Tuning a nanobody against a helical surface of KdpE

A protein surface that mixes greasy and charged side chains poses an awkward problem: a binder must cover the nonpolar patches without stranding polar groups away from water. The site considered here, on the KDP operon transcriptional regulatory protein KdpE from Acinetobacter, is such a surface. It is mostly helical, with leucines, an alanine, a valine and a tryptophan set among glutamates, a glutamine and a histidine.

The target sequence is: MPEQNVSTSSMTNVLIIDDETQIRKFLDIALRAQGYKTLLAENGQKGLEILALHGADLVILDLGLPDLDGAEVLAELRVWSHVPVIVLSVRSREEEKVKLLDAGAQ

The starting nanobody is: QVQLVESGGGLVQPGGSLRLSCAASRSLSDAVYAGWYRQAPGKERESVASHFETLRPFYADSVKGRFTISRDNAKNTVYLQMNSLKPEDTAVYYCTTKRPGASDASWGQGTQVTVSS

This is the structural model for those sequences.
């Protein structure tokens, strides 16, 4: 069904919140190739607006955002959303494992 | 389903003020997000002001210091106070809100603001 009409099957929607253009592009391309639909935000404010307006099934969140601490983004969205969040970090693997476990809890 | 109706738009001279109102058909006391967007002819819709529950309001750089978002839960109304209006503020202004558990945000039909001498 090439028509994008409302009767089409819904696809998993992934919101990517990251200020680095190359990372956003890479994740966008990789996720769409796997059949996901993506929404892109270059900062925390835009990410929260997109999540509030359009929703998402998963959020990929970089903590190094230019406008907000990533923890502030998490705290705000948890007021009104239970969406799973995967936190991206350039930190050690141990921190990545801890954040992935927390994403499962959220 | 929440219905939103904007009002308060109109023609105003540069330097003037307008207050836009967005009346909601249901209580806004539990809304987690309220925002104003605008769309000028030939341009994409852009965020003008937004307010999340735990954060102070956000404003577009082009309106910061001139516009203020607020709401009155007793009247189920979201406001946008617009001061020091400029011709580039000319657009259709839309309000939007999101309630907990709603699948999508609600949008109004828009109100025209025209800033011209």
């Amino acid at each position: 069904m090439p028509e994008q009409n409302v009767s089409t099957s819904s696809m998993t929607n992934v919101l990517i919140i990251d200020d680095e253009t190359q990372i956003r592009k890479f994740l966008d391309i990789a996720l769409r190739a796997q059949g996901y639909k993506t929404l892109l935000a270059e900062n925390g404010q835009k990410g929260l607006e997109i999540l509030a307006l359009h929703g998402a099934d998963l959020v990929i969140l970089d903590l190094g955002l230019p406008d907000l601490d990533g923890a502030e983004v998490l705290a705000e969205l948890r007021v009104w959303s239970h969406v799973p969040v995967i936190v991206l970090s350039v930190r050690s693997r141990e921190e990545e494992k801890v954040k992935l476990l927390d994403a499962g809890a959220q | 389903q929440v219905q939103l109706v904007e009002s308060g738009g109109g023609l105003v001279q540069p330097g003037g003020s307008l207050r836009l109102s967005c009346a909601a058909s249901r209580s806004l006391s539990d809304a987690v997000y309220a925002g104003w967007y605008r769309q000028a002819p030939g341009k994409e819709r852009e965020s003008v002001a937004s307010h999340f529950e735990t954060l102070r309001p956000f404003y577009a750089d082009s309106v910061k210091g001139r516009f203020t978002i607020s709401r009155d839960n007793a009247k189920n109304t979201v406001y946008l106070q617009m001061n020091s209006l400029k011709p580039e503020d000319t657009a259709v202004y839309y309000c939007t809100t999101k309630r907990p558990g709603a699948s999508d945000a609600s949008w109004g039909q828009g109100t025209q603001v025209t800033v011209s001498s």

Residues are numbered sequentially along each chain, not by an antibody scheme. All structures and binding effects here are computed rather than measured, and may be mistaken. Each variant is compared with the current lead, the best design so far, which at first is the starting nanobody. Substitutions always refer to the binder.

We begin with F52H in CDR2, where the phenylalanine lies against target residues L48, E49, E76 and W80. When F52H is introduced, predicted binding declines. The histidine touches only target E76, and binder S50 loses its hydrogen bond to target E49. A smaller, more polar ring probably covers this partly greasy patch less well.

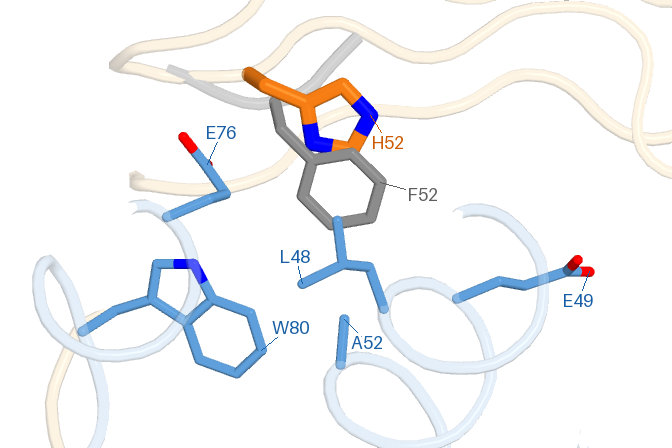
F52H is shown with the old side chain in gray, the new one in orange, and target residues L48, E49, A52, E76 and W80 in blue. These views use one predicted model apiece and draw its polar contacts as dashes; the text counts only contacts that most of the models share.

F52L replaces the same central ring with a branched aliphatic group. If it is introduced, the predicted verdict is severe impairment. The variant cannot be placed on the target with confidence, so its contacts are unknown. Together with F52H, this suggests that the position needs the size and flat face of phenylalanine as well as its hydrophobicity.

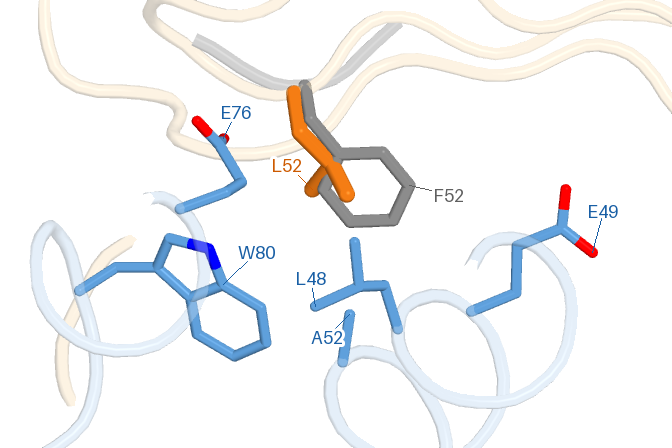
F52L is shown with target L48, E49, A52, E76 and W80.

Next door, binder E53 touches target V79 and hydrogen-bonds through the backbone to target E76. The predicted outcome for E53W is a wash, and it is not kept. The tryptophan finds no stable contact, and binder T54 loses its backbone hydrogen bond to target E76. Removing a negative charge near that glutamate may offset these losses.

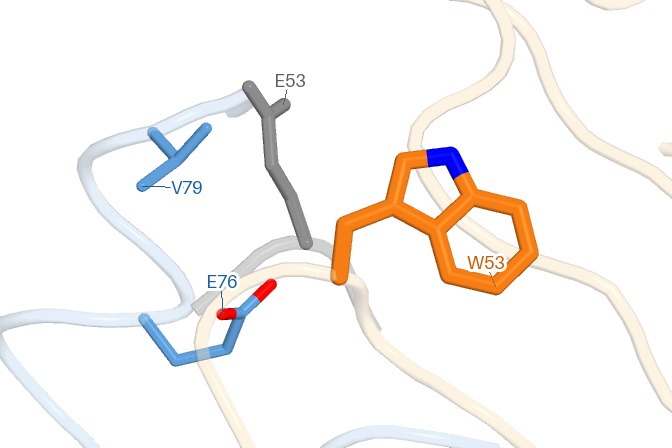
E53W is shown with target E76 and V79.

In CDR1, Y33 rests on target A52 and L53. With Y33D included, the binder is expected to underperform the current lead by a wide margin. No reliable bound arrangement emerges. A likely reason is that a short, charged side chain is a poor replacement for a ring over nonpolar residues, especially with target E49 nearby.

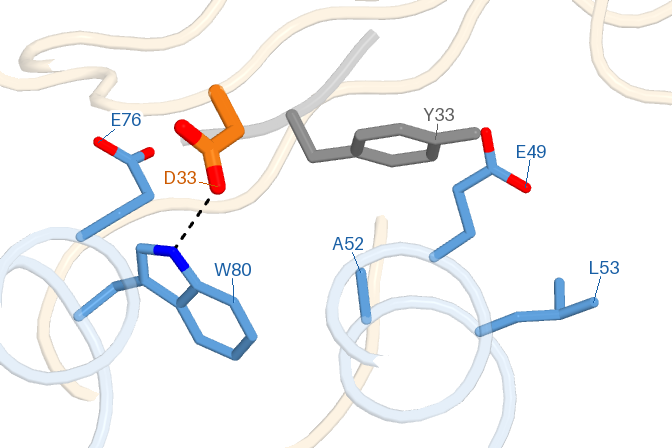
Y33D is shown with target E49, A52, L53, E76 and W80.

P100R changes a CDR3 proline that has no lasting contact with the target. Predicted binding improves, and the variant becomes the current lead. The arginine hydrogen-bonds to the backbone of target V79. Its longer reach may be what helps, although removing proline also frees the loop, and this variant cannot separate the two effects.

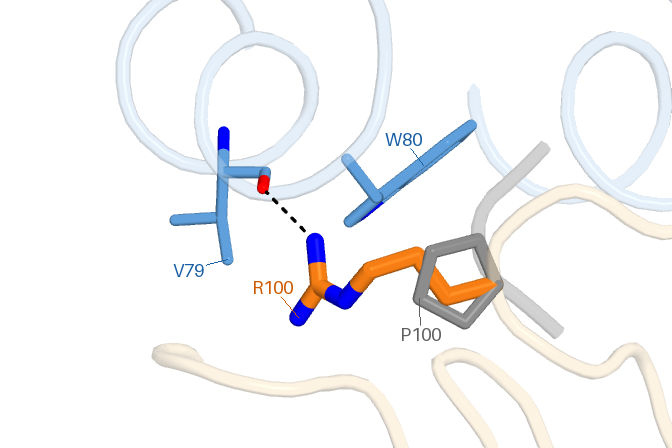
P100R is shown with target V79 and W80.

E53I returns to the binder glutamate that lies by target E76 and V79. When it is introduced into the current lead, modelled binding improves, so it is carried forward alongside P100R. The isoleucine only grazes those residues, but binder T54 now nestles against target E76, and binder K98 against target W80. Shedding the charge may help, provided the replacement lets its neighbors settle, which bulky tryptophan apparently does not.

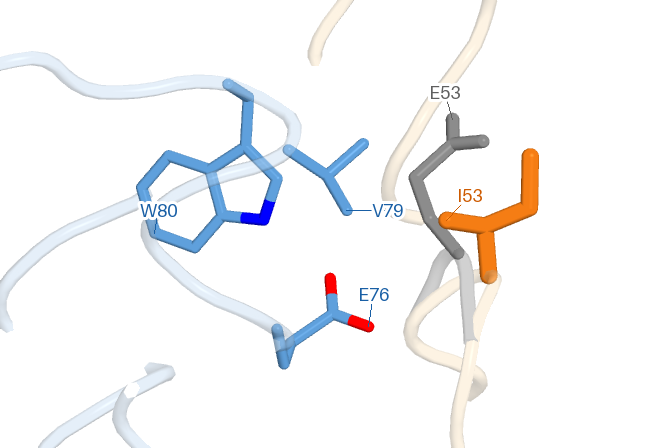
E53I is shown with target E76, V79 and W80.

In CDR3, K98 now lies along target A52 and W80. If K98Y is introduced, the computed verdict is impairment, and the lysine stays. Tyrosine touches the same residues, so the contacts do not explain the loss. Lysine's flexibility, or its positive charge on an acidic surface, may matter.

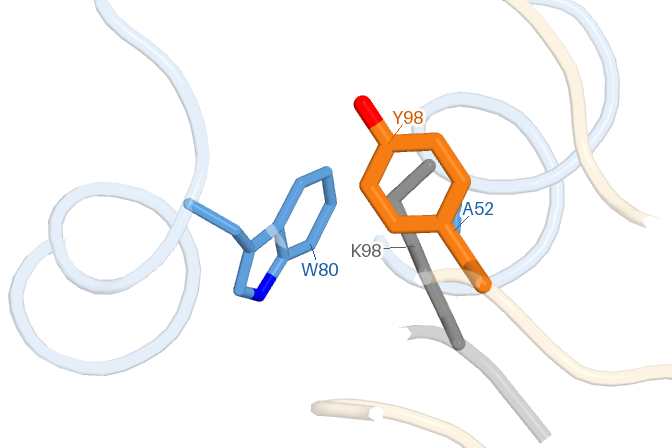
K98Y is shown with target A52 and W80.

V32, in CDR1, sits against target W80. The predicted outcome for V32P is a loss. Proline still meets the tryptophan and some new contacts form elsewhere, but the hydrogen bonds from binder Y37 to target E49 and from binder S50 to target Q45 disappear. Binder F52 also leaves target A52. Proline's constrained backbone may shift how the nanobody sits.

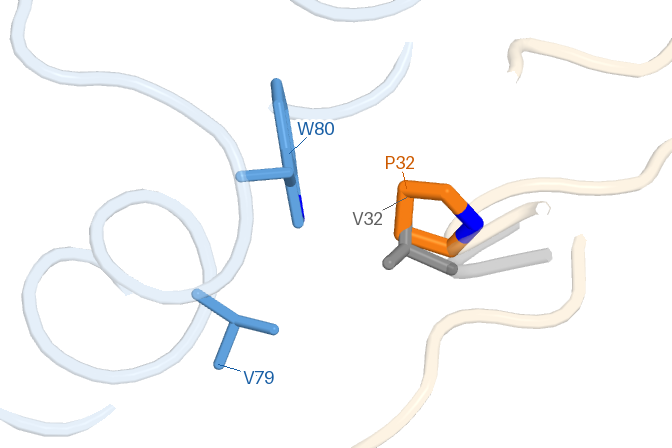
V32P is shown with target V79 and W80.

In the current lead, binder Y33 only brushes target E49, A52 and L53. With Y33N in place, the binder is predicted to underperform that lead. Asparagine keeps just a faint contact with target A52, and the hydrogen bonds of binder Y37 and S50 are again lost. Since aspartate also fares poorly, charge is unlikely to be the whole story, and the ring may help seat the binder even when its contacts are light.

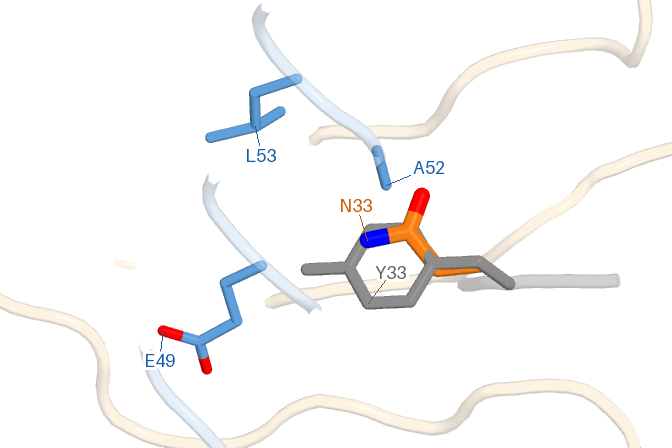
Y33N is shown with target E49, A52 and L53.

F58N shrinks a CDR2 ring that leans on target Q45. Computed binding holds steady, and the lead is unchanged. Asparagine maintains the contact, and binder F52 now reaches target Q45 too. This polar part of the site does not seem to require an aromatic partner.

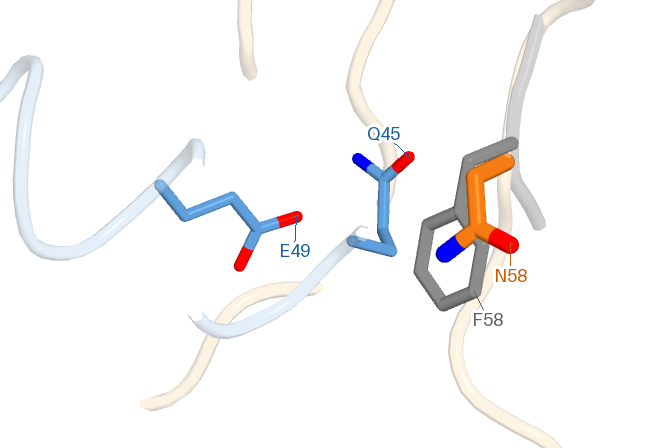
F58N is shown with target Q45 and E49.

V32D puts a carboxylate where the binder's valine meets target W80. When it is introduced, predicted binding declines. Aspartate still touches the tryptophan, but the interface rearranges much as with proline, losing the same hydrogen bonds to target E49 and Q45. Holding a charge against the indole ring probably costs favorable interactions with water.

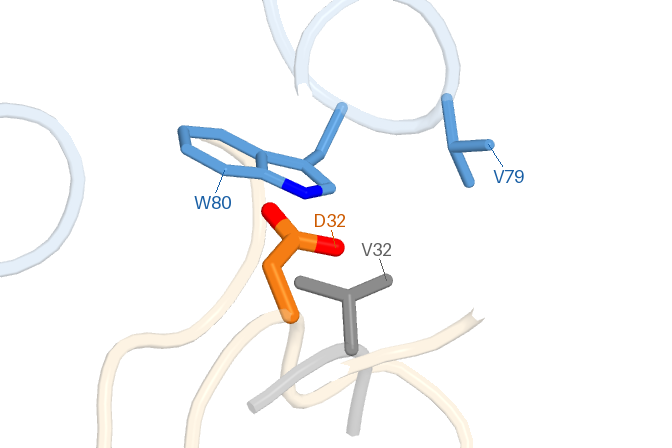
V32D is shown with target V79 and W80.

In CDR2, L55 lies against target E76. If L55P is introduced, the predicted verdict is heavy impairment. Proline has no stable contact with the target, and binder Y37 and S50 lose their hydrogen bonds. Besides removing leucine's reach, proline may distort the stretch of loop that carries binder F52 and T54.

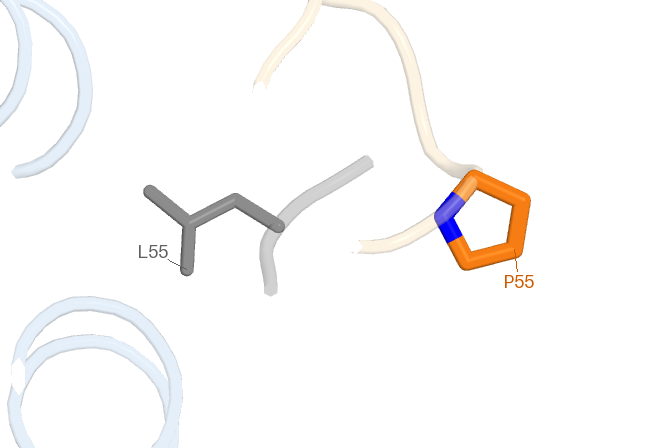
L55P is shown with the old binder laid onto the new pose, with no target residue close enough to draw.

R100I replaces the arginine that hydrogen-bonds to the backbone of target V79. Against the current lead, the modelled outcome is a wash, and arginine is retained. Isoleucine only skims target V79, and binder T96 loses touch with target L53. The hydrogen bond therefore looks dispensable, and the earlier gain may owe more to replacing proline than to adding arginine.

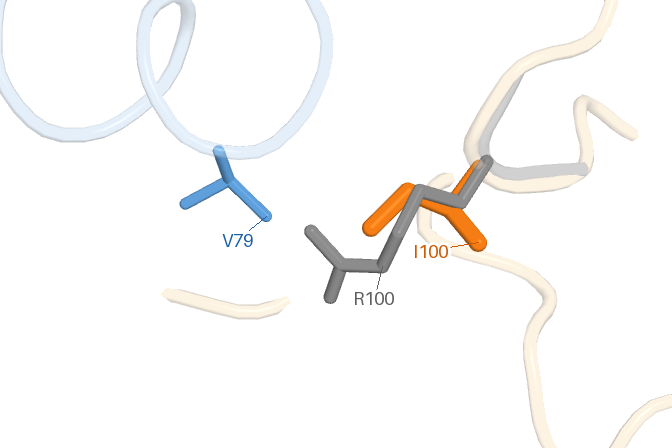
R100I is shown with target V79.

Farther along CDR3, D104 makes no persistent contact with the target. With D104V included, the binder is predicted to outbind the current lead, and this variant takes over. Valine settles against target L53 and H54, while binder A105 forms a backbone-to-backbone hydrogen bond with target A52. Binder Y33 and I53 also close in on target A52 and V79, respectively. Exchanging a water-loving carboxylate for a compact nonpolar group plausibly lets the loop lie down on the end of the helix.

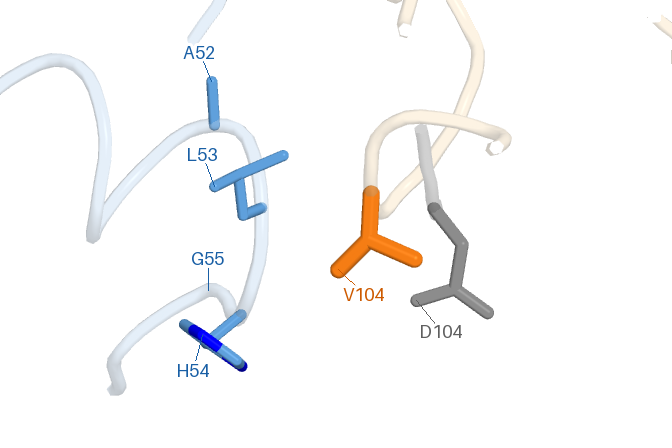
D104V is shown with target A52, L53, H54 and G55.

T96V swaps a hydroxyl for a methyl group on a CDR3 residue that touches target L53. Predicted binding holds steady, so threonine stays. Valine makes the same contact, though binder I53 slips off target V79. The two side chains are similar in shape, which seems to matter more here than polarity.

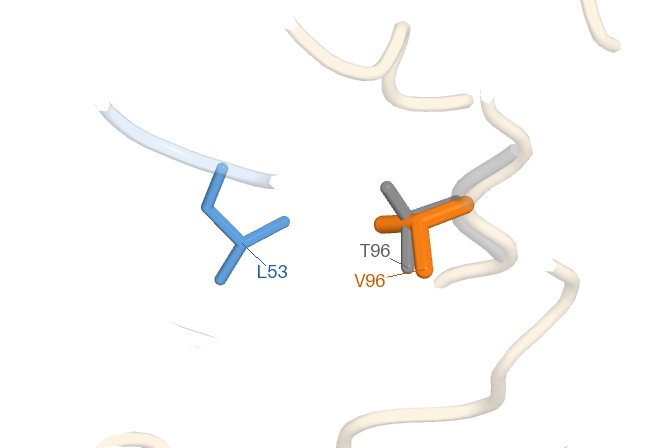
T96V is shown with target L53.

Y33F removes the hydroxyl from the binder tyrosine, which now rests on target A52. When it is introduced, computed binding is essentially unchanged, and it is not adopted. Phenylalanine keeps the contact. Set beside the losses with aspartate and asparagine, this points to the ring as the useful part of the tyrosine.

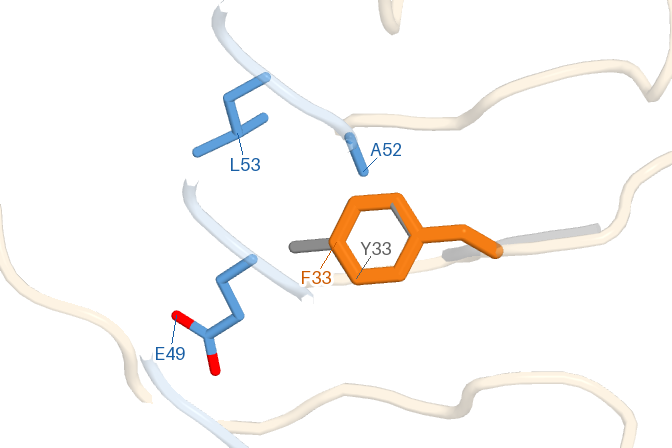
Y33F is shown with target E49, A52 and L53.

In CDR2, S50 hydrogen-bonds to target Q45. If S50G is introduced, the predicted verdict is severe impairment. Glycine makes no lasting contact, and a new backbone hydrogen bond from binder I53 to target E76 does not compensate. Losing the hydroxyl is a likely cause, though glycine may also loosen the strand leading to binder F52.

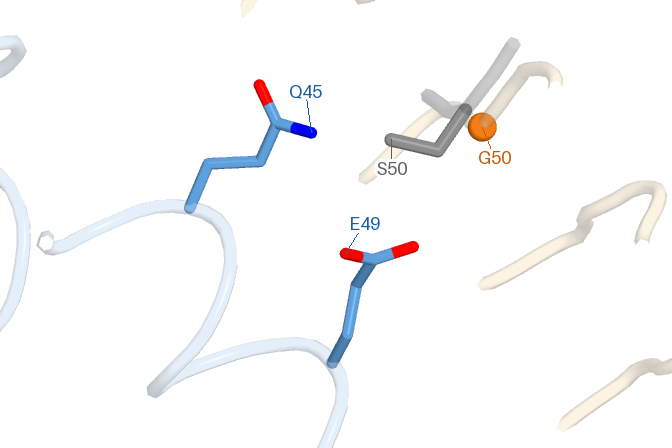
S50G is shown with target Q45 and E49.

V32N places a neutral amide where the binder's valine touches target W80. The predicted outcome is a large loss. Asparagine still meets the tryptophan, and the contacts do not explain why it fares so poorly. With proline and aspartate also unfavorable, the position appears to prefer a nonpolar, branched side chain on an ordinary backbone.

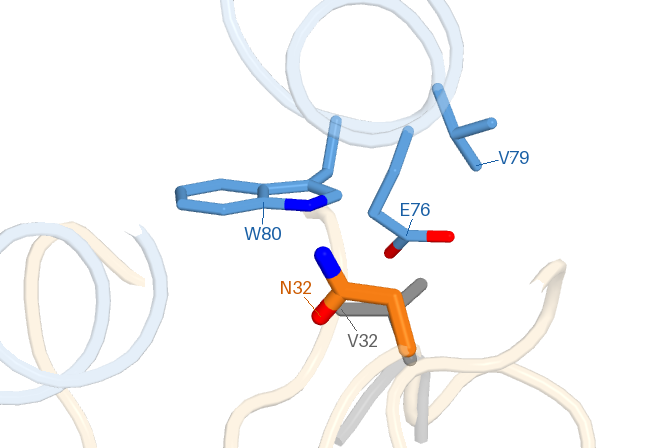
V32N is shown with target E76, V79 and W80.

F58Y adds a hydroxyl to the binder ring beside target Q45. With it included, the binder is expected to track the current lead closely, and phenylalanine is kept. Tyrosine makes the same contact and gains no hydrogen bond. As with asparagine, the position appears tolerant.

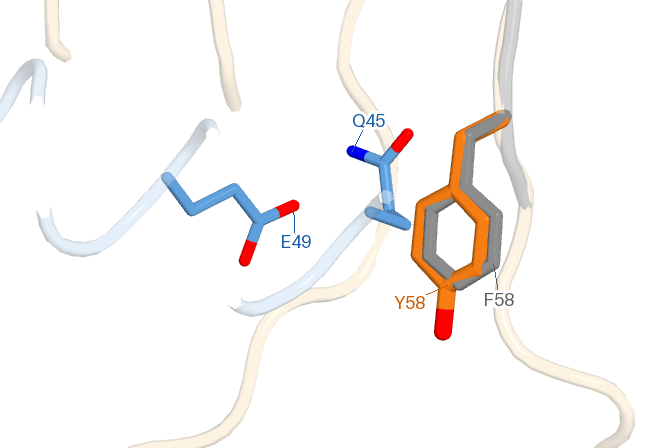
F58Y is shown with target Q45 and E49.

The best design overall is E53I+P100R+D104V. It is predicted to bind far better than the starting nanobody, and its interface is modelled with confidence.

Its sequence is: QVQLVESGGGLVQPGGSLRLSCAASRSLSDAVYAGWYRQAPGKERESVASHFITLRPFYADSVKGRFTISRDNAKNTVYLQMNSLKPEDTAVYYCTTKRRGASVASWGQGTQVTVSS

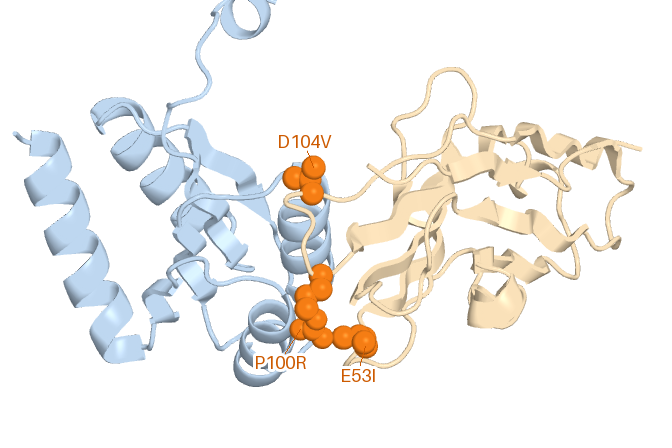
The final complex is shown with the target in pale blue, the binder in pale orange, and the side chains that differ from the start as orange spheres.

For this target, the predictions favor a nonpolar core supported by well-placed hydrogen bonds. On the binder, they favor phenylalanine at 52, spanning target L48, E49, A52, E76 and W80, and an aromatic ring at 33 over target A52. Valine at 32 and lysine at 98 suit target W80, leucine at 55 lies along target E76, and serine at 50 bonds to target Q45. Binder Y37 and S47 bond to target E49, and binder T54 to target E76, although substitutions at those positions are untested.

The predicted gains come from around this core: isoleucine at binder position 53 beside target V79, valine at 104 against target L53 and H54, and arginine in place of proline at 100, where isoleucine does about as well. Positions 58 and 96 tolerate the substitutions tried. The predictions argue against small polar or acidic residues at 32 and 33, proline at 32 or 55, glycine at 50, histidine or leucine at 52, and tyrosine at 98. They also favor replacing the carboxylates at 53 and 104 with compact, branched side chains that suit the nonpolar surface nearby.